Researcher: The target is a RIO-like serine/threonine protein kinase from Bacillales, possibly just one domain of it: MMKETNSSKEYHFIGEGKQGRVFRISPNCCIKVYSEKRHAERERKAYQAAQGSPIIPKLHEYGSNYIIIDYVQGPTLKQYLKEKGYISKSITEQILSLLKEQERLGFTRIDAAVRHIFITEDMNLKLIDLTNCYQHTSSAPRMLLKSLNNMGFLHSFLEHVKGLDPTLYSKWKKMI

The starting design is a 63-residue minibinder: DEEDEELLKALAKLMGISVEELKEMIKYYNLKQWAKVVLLLAANGIDDETIEKIAKVIRKKQR

Co-folded model of the target and the binder:
Amino acid sequence: MMKETNSSKEYHFIGEGKQGRVFRISPNCCIKVYSEKRHAERERKAYQAAQGSPIIPKLHEYGSNYIIIDYVQGPTLKQYLKEKGYISKSITEQILSLLKEQERLGFTRIDAAVRHIFITEDMNLKLIDLTNCYQHTSSAPRMLLKSLNNMGFLHSFLEHVKGLDPTLYSKWKKMI
Amino acid sequence: DEEDEELLKALAKLMGISVEELKEMIKYYNLKQWAKVVLLLAANGIDDETIEKIAKVIRKKQR
């Protein structure tokens, strides 16, 4: 699993050795290199199935033990929210849209921590790391909610959700 | 710069070619050729930080 770096405006991922190592190879592309072919094949298939989605990086190339995808320009959502000090209704709406898009794509993991979401200069969200997108998850996005709580934004996030989708708010509130 | 040149020399040595040959080749590398370079470096135990530095040098010379 890749870790967020704390570099200024250059966003890249340094793999931590679980399933792949990631390197920026051009202004617009990064490569993910895998130690096991089965991991490369699994993630490649996820990217192939999700191509065309507004939240998924483009898949440019692949081989038996690597994939090449978009290098997403912009900070992680975690970095963005830390700098803003506040989570807006607009960002909340985009997060909800990202979760709905994961469901539309057929992902069984409808969830993402704020460190795994990128926000582009055009204020669009991108989801990175599809390693576990088909693994089982709960009906509430526990990683998202936990990461927002760790930053002190959970209460305001849920208040926005209450206004935007009261049914979803009620469901999630029972599970936290 | 001087560090960039040393990194290219090390890569060229690993590839068994001159640094001048390497500089000409990387002007025309496509993504598959790039993947082969990264895979070669990884297979030879080069750490992630050094691979990223080499990739950065090569990115400067790409179109």

Where do they meet?

Modeller: The binder's third and fourth helices lie against the target's strands, where F23, I25, I31, V33, Y66 and I68 offer a largely hydrophobic surface, with charged R21, R24 and E61 nearby. All structures and binding changes here are computed, not measured.

Researcher: Binder L31, in helix 3, packs against target C29, H60, E61 and I68. Characterise the outcome of L31T.

Modeller: Predicted binding is impaired, and the mutant cannot be placed reliably. Threonine is shorter and more polar, so it probably fills leucine's space poorly.

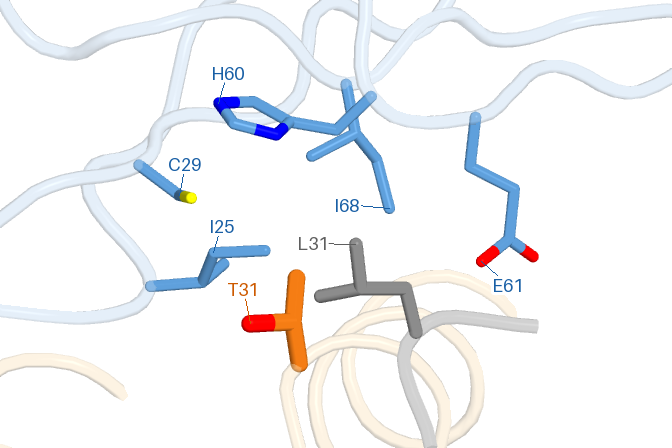
L31T near target I25, C29, H60, E61 and I68, with the old side chain gray, the new one orange and target residues blue. In every panel, a dashed line is a polar contact in that particular model; the description keeps to bonds found in a majority of the models.

Researcher: In helix 4, binder D48 forms a salt bridge with target R21 and touches F23, while binder A55 grazes target R24. Any benefit from D48L with A55G?

Modeller: None. The pair is a predicted liability, with an uncertain pose. Leucine cannot pair with arginine's charge, and glycine tends to loosen helices, so either could be responsible.

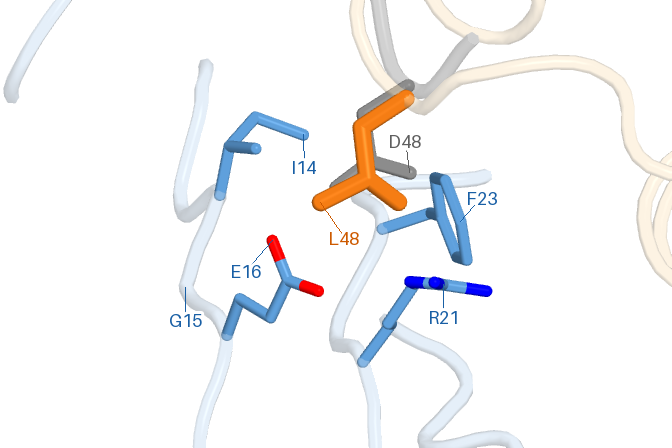
D48L with target I14, G15, E16, R21 and F23.

Researcher: Binder W34, in helix 3, rests on target I25 and hydrogen-bonds to its backbone. Tell me whether the W34F mutant binds better or worse than the parent sequence, our best design so far.

Modeller: Neither; predicted binding is about equal, so W34 stays. Phenylalanine loses the hydrogen bond but still rests on I25, which binder L31 now touches too. Packing may matter more here than that bond.

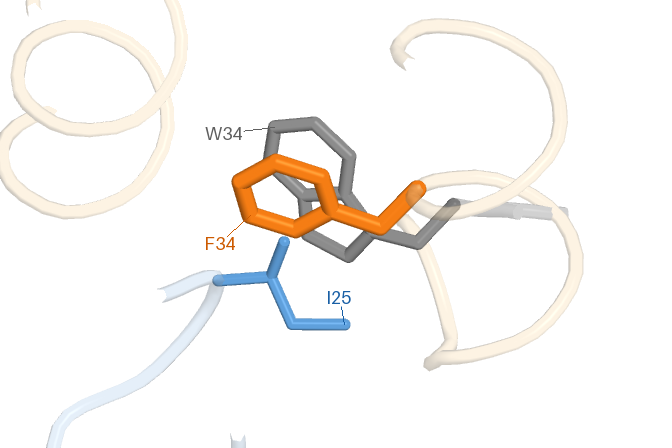
W34F beside target I25.

Researcher: D48F alone replaces the binder aspartate that pairs with target R21 and touches F23. Is this mutant a stronger binder?

Modeller: No, it is predicted to be weaker, with no dependable pose. A ring could in principle stack against F23, but that apparently does not make up for losing the salt bridge.

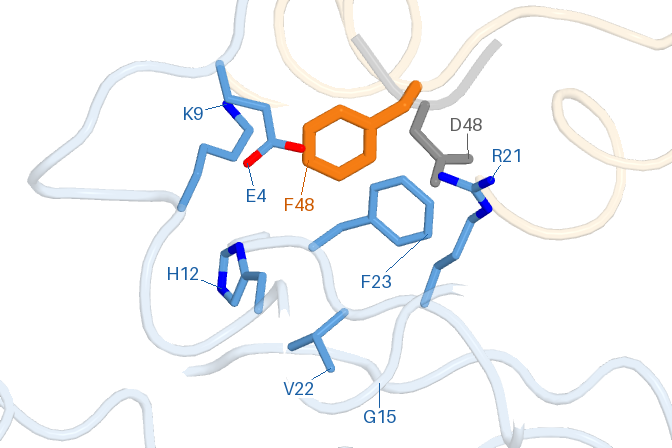
D48F among target residues including G15, R21, V22 and F23.

Researcher: Back to binder L31, against target C29, H60, E61 and I68. After L31F, does the binder attach better?

Modeller: No, it is expected to attach less well, and its placement is unclear. Phenylalanine is hydrophobic but broad and rigid. Since threonine also fares worse, this spot seems to favor leucine's size and shape.

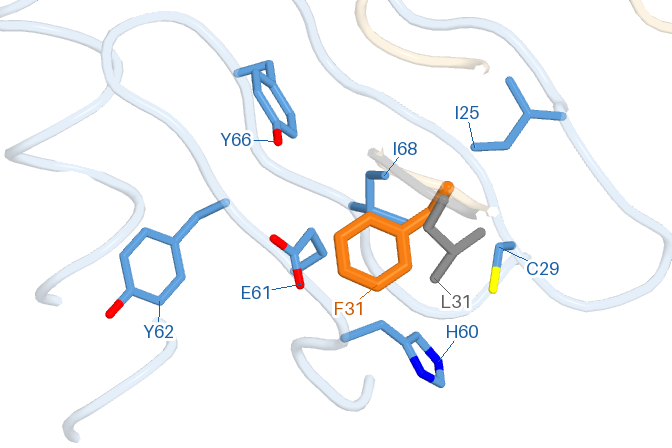
L31F laid onto the earlier design's pose, near target residues including C29, H60, E61 and I68.

Researcher: Binder L39, in helix 3, lies against target V33 and Y66. How would you characterise L39R?

Modeller: It impairs predicted binding, and no trustworthy pose emerges. Arginine brings a long, charged side chain to a hydrophobic contact, where shedding its surrounding water is probably costly.

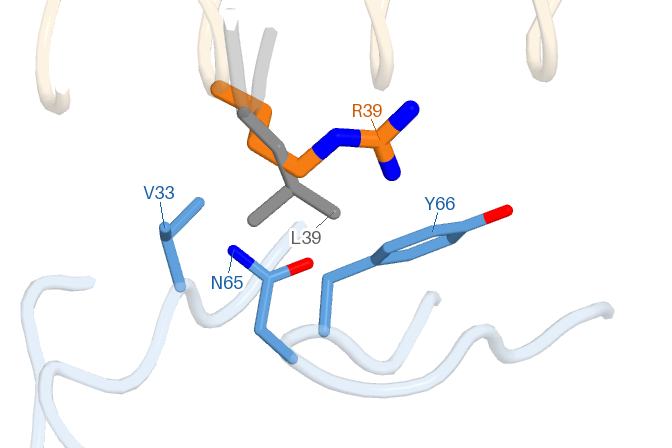
L39R with target V33, N65 and Y66.

Researcher: Again, binder D48 pairs with target R21 and touches F23, and binder A55 brushes target R24. Any gain from D48E with A55K?

Modeller: None. Modelled binding worsens and the pose is unresolved. Glutamate keeps the charge but may reach too far, while lysine adds bulk and positive charge near R24. Their effects cannot be separated.

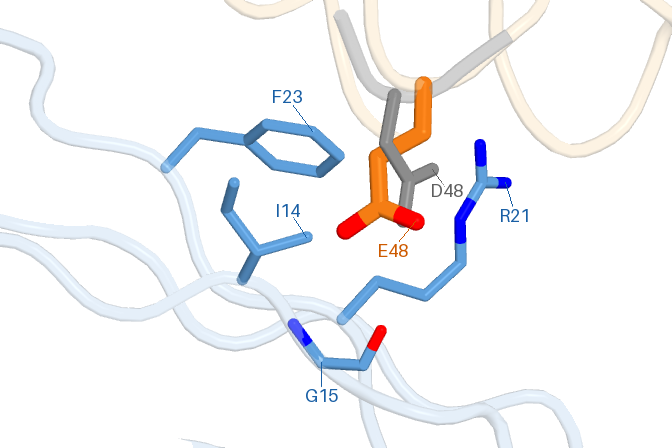
D48E laid onto the earlier design's pose, with target I14, G15, R21 and F23.

Researcher: Binder R59, in helix 4, packs along target R24, I25 and S26. It hydrogen-bonds to R24's backbone, with the two positive charges close together. Does the R59W mutant hold the target better or worse than the parent sequence does?

Modeller: Better, by prediction, and this becomes the parent sequence. Tryptophan gives up the hydrogen bond but keeps the packing and extends it to target P27. Elsewhere, binder L39 gains target N65 and binder L31 loses target C29. Removing the repulsion while laying a broad ring on the surface likely explains the gain.

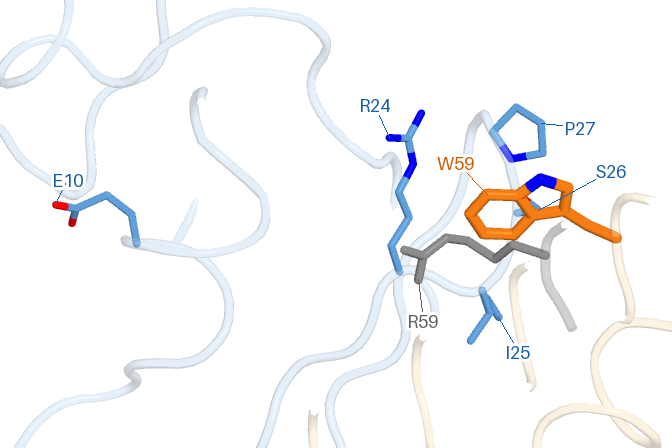
R59W with target E10, R24, I25, S26 and P27.

Researcher: Binder K32, in helix 3, packs and forms a salt bridge with target E61, and binder W59 covers target R24 through P27. Is the K32R, W59A mutant stronger?

Modeller: No, it is computed to be far weaker, with no reliable placement. Alanine removes the ring's whole packing surface, a plausible cause. Arginine keeps the charge but changes shape, and could also contribute.

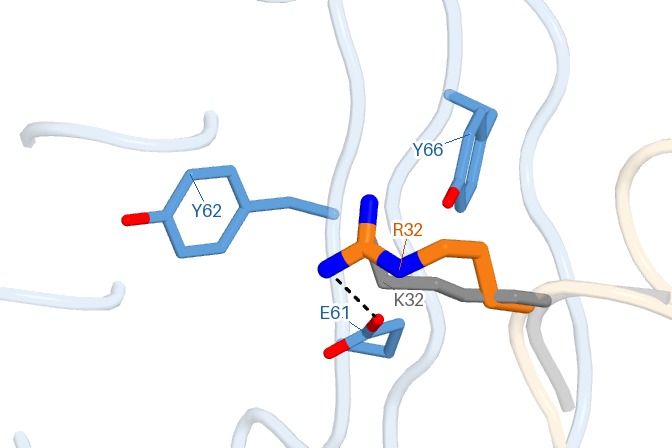
K32R with target E61, Y62 and Y66.

Researcher: Binder L39 now touches target V33, N65 and Y66. Does the binder attach better after L39V?

Modeller: No, about as before in the prediction, so L39 stays. Valine loses N65 but keeps V33 and Y66, suggesting that a smaller aliphatic side chain covers what matters.

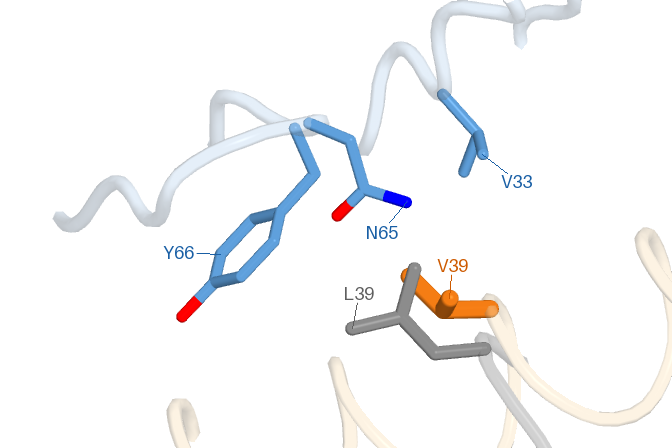
L39V with target V33, N65 and Y66.

Researcher: Binder A35, in helix 3, sits against target Y66. Characterise the effect of A35L.

Modeller: Predicted binding is severely impaired, and the mutant finds no convincing pose. The helix probably lies so close to Y66 that there is room for little more than a methyl group.

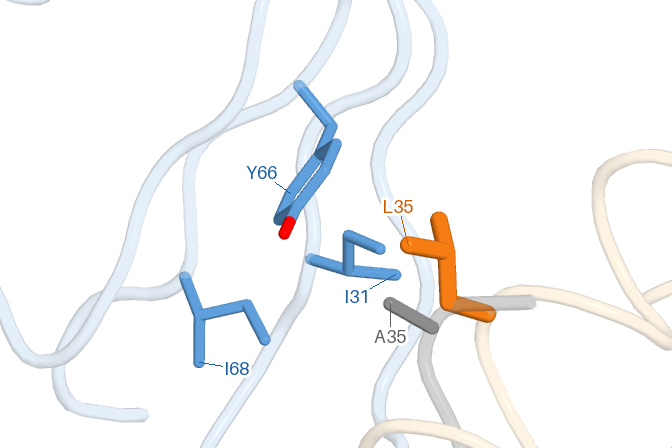
A35L with target I31, Y66 and I68.

Researcher: Any benefit from L39Y, where the binder's leucine meets target V33, N65 and Y66?

Modeller: None. It is a predicted liability. Tyrosine keeps V33 and N65 but loses Y66. With valine tolerated and arginine also worse, the position seems to prefer a compact, nonpolar side chain that stays against Y66.

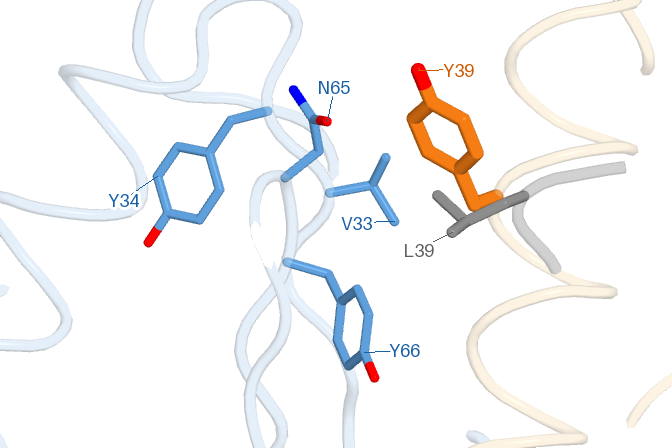
L39Y with target V33, Y34, N65 and Y66.

Researcher: Binder V38, in helix 3, packs against target F23 and I31. Binder D47, in the loop before helix 4, only skims target R21. Tell me how a mutant with V38L and D47G fares against the parent sequence.

Modeller: Far worse, as modelled, with the pose left uncertain. Leucine may crowd a snug contact, while glycine removes a negative charge near R21 and makes the loop more flexible. Neither can be singled out.

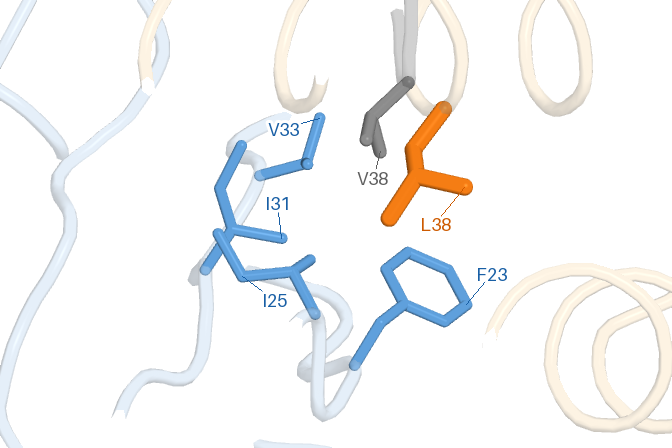
V38L with target F23, I25, I31 and V33.

Researcher: Binder E52, in helix 4, lies on target F23 and hydrogen-bonds to the backbone of target R24. Is the E52Q mutant a stronger binder?

Modeller: Yes, it is predicted to be far stronger, and it becomes the parent sequence. Glutamine keeps both interactions and also packs against R24. That modest change hardly explains so large a gain. Possibly a neutral amide is easier to bury than a carboxylate, and it can donate hydrogen bonds as well as accept them.

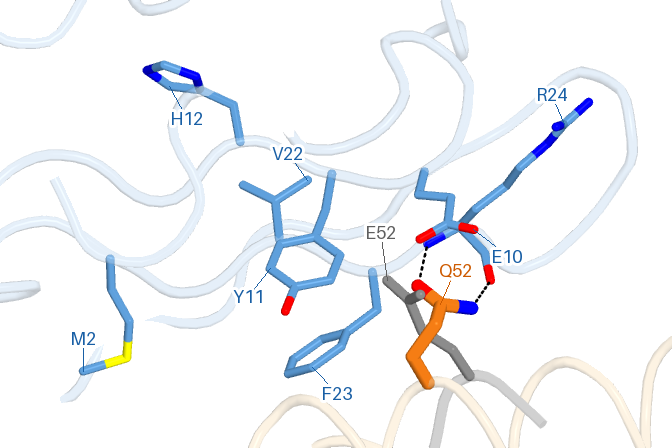
E52Q among target residues including Y11, F23 and R24.

Researcher: In helix 3, binder W34 rests on target I25, and binder A42 scarcely reaches target R21. After W34M with A42I, does the binder attach better?

Modeller: Yes, it is expected to attach better, and both replacements enter the parent sequence. Methionine stays on I25, and isoleucine packs against target R21 and V33. Binder L31 regains target C29 and binder A55 meets I25, though binder I46 loses its backbone hydrogen bond to R21. Isoleucine may fill a gap and flexible methionine may let the helices settle, but neither is isolated.

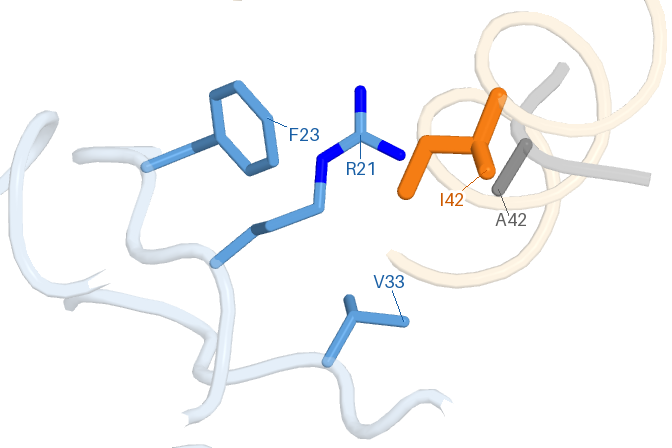
A42I with target R21, F23 and V33.

Researcher: Binder V38 sits on target F23 and I31, and binder W59 spans target R24 through P27. Characterise V38Y with W59M.

Modeller: Computed binding is greatly impaired. Tyrosine touches target I25 instead of F23 and I31, and methionine keeps only R24 and S26. Binder M34 and A55 lose I25, and binder Q52 no longer packs against R24. A bulky tyrosine may prise the surfaces apart while methionine covers less than tryptophan, so the loss could come from either or both.

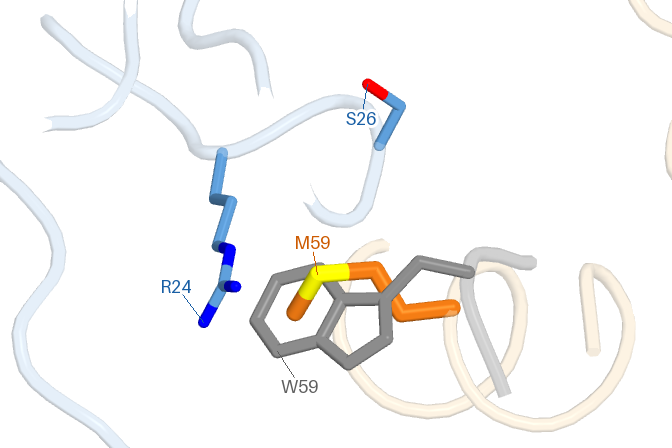
W59M with target R24 and S26, the old binder laid onto the new pose.

Researcher: Any benefit from A35D, where the binder's alanine meets target Y66?

Modeller: None. It is a large predicted liability, without a credible pose. Like leucine, aspartate probably needs more room than exists, and it would also bury a negative charge.

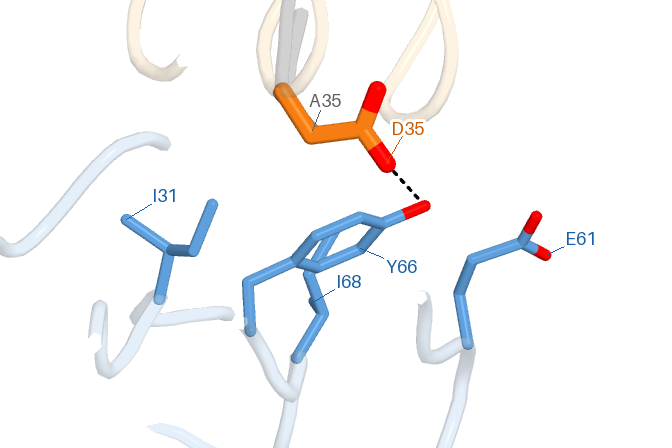
A35D with target I31, E61, Y66 and I68.

Researcher: Binder R63, at the C-terminus, has no consistent contact with the target. Does R63Y put the mutant ahead of the parent sequence or behind it?

Modeller: Neither; predicted binding is about level, and the parent sequence stands. Tyrosine makes no lasting contact either, so its ring presumably adds nothing to the interface.

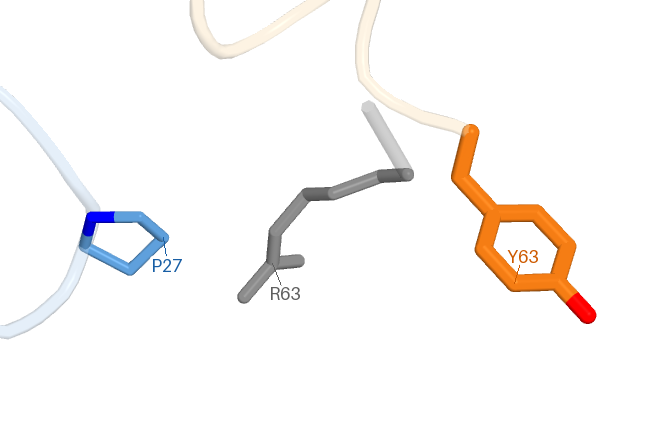
R63Y near target P27.

Researcher: R63P replaces that same unengaged binder arginine. Is this mutant stronger?

Modeller: No, it is predicted to bind about as well, and R63 stays. Proline also remains clear of the target. It can break a helix, but at the chain's end there is probably little to disturb.

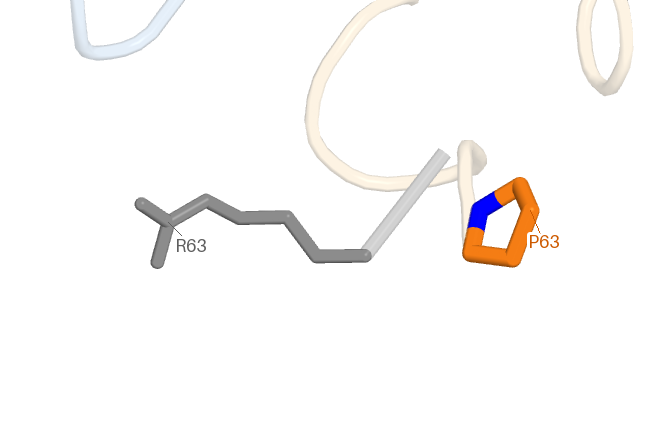
R63P with the old binder laid onto the new pose and no target residue close enough to draw.

Researcher: Which design is best overall?

Modeller: The one carrying W34M, A42I, E52Q and R59W. Its interface is modelled with confidence, and it is predicted to bind far better than the starting design. Its sequence is: DEEDEELLKALAKLMGISVEELKEMIKYYNLKQMAKVVLLLIANGIDDETIQKIAKVIWKKQR

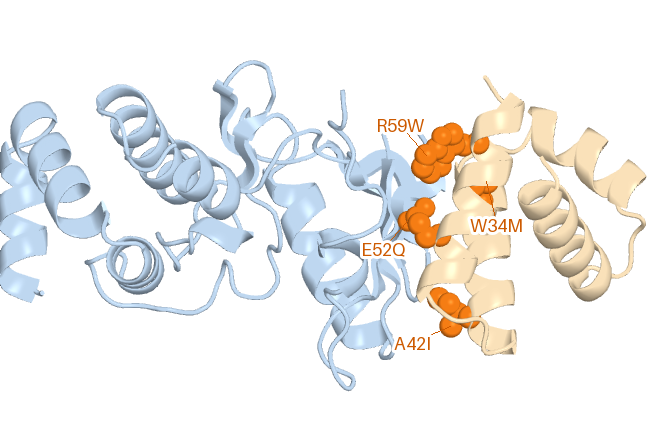
The whole final complex, with the target pale blue, the binder pale orange and side chains that differ from the start as orange spheres.

Researcher: What does this target want from a binder?

Modeller: The predictions favor closely fitted, nonpolar side chains along binder helix 3: leucine at 31 against target C29, H60 and I68, tiny alanine at 35 against target Y66, and leucine or valine at 39 against target V33 and Y66. Valine at 38 on target F23 and I31, methionine at 34 on target I25, and isoleucine at 42 on target R21 and V33 also belong to the favored design, though the evidence for each comes from paired replacements.

On helix 4, they favor neutral glutamine at 52, which packs against target Y11, F23 and R24 and bonds to R24's backbone, and a broad tryptophan at 59 across target R24 through P27. Binder I51 and A55 add packing on target F23 and I25, respectively. Binder D48 keeps its salt bridge to target R21, as binder K32 does to target E61.

They argue against enlarging binder position 35, putting threonine or phenylalanine at 31, placing arginine or tyrosine at 39, trading the charge at 48 for a hydrophobic group, or keeping the original charges at 52 and 59. Position 63 appears to matter little.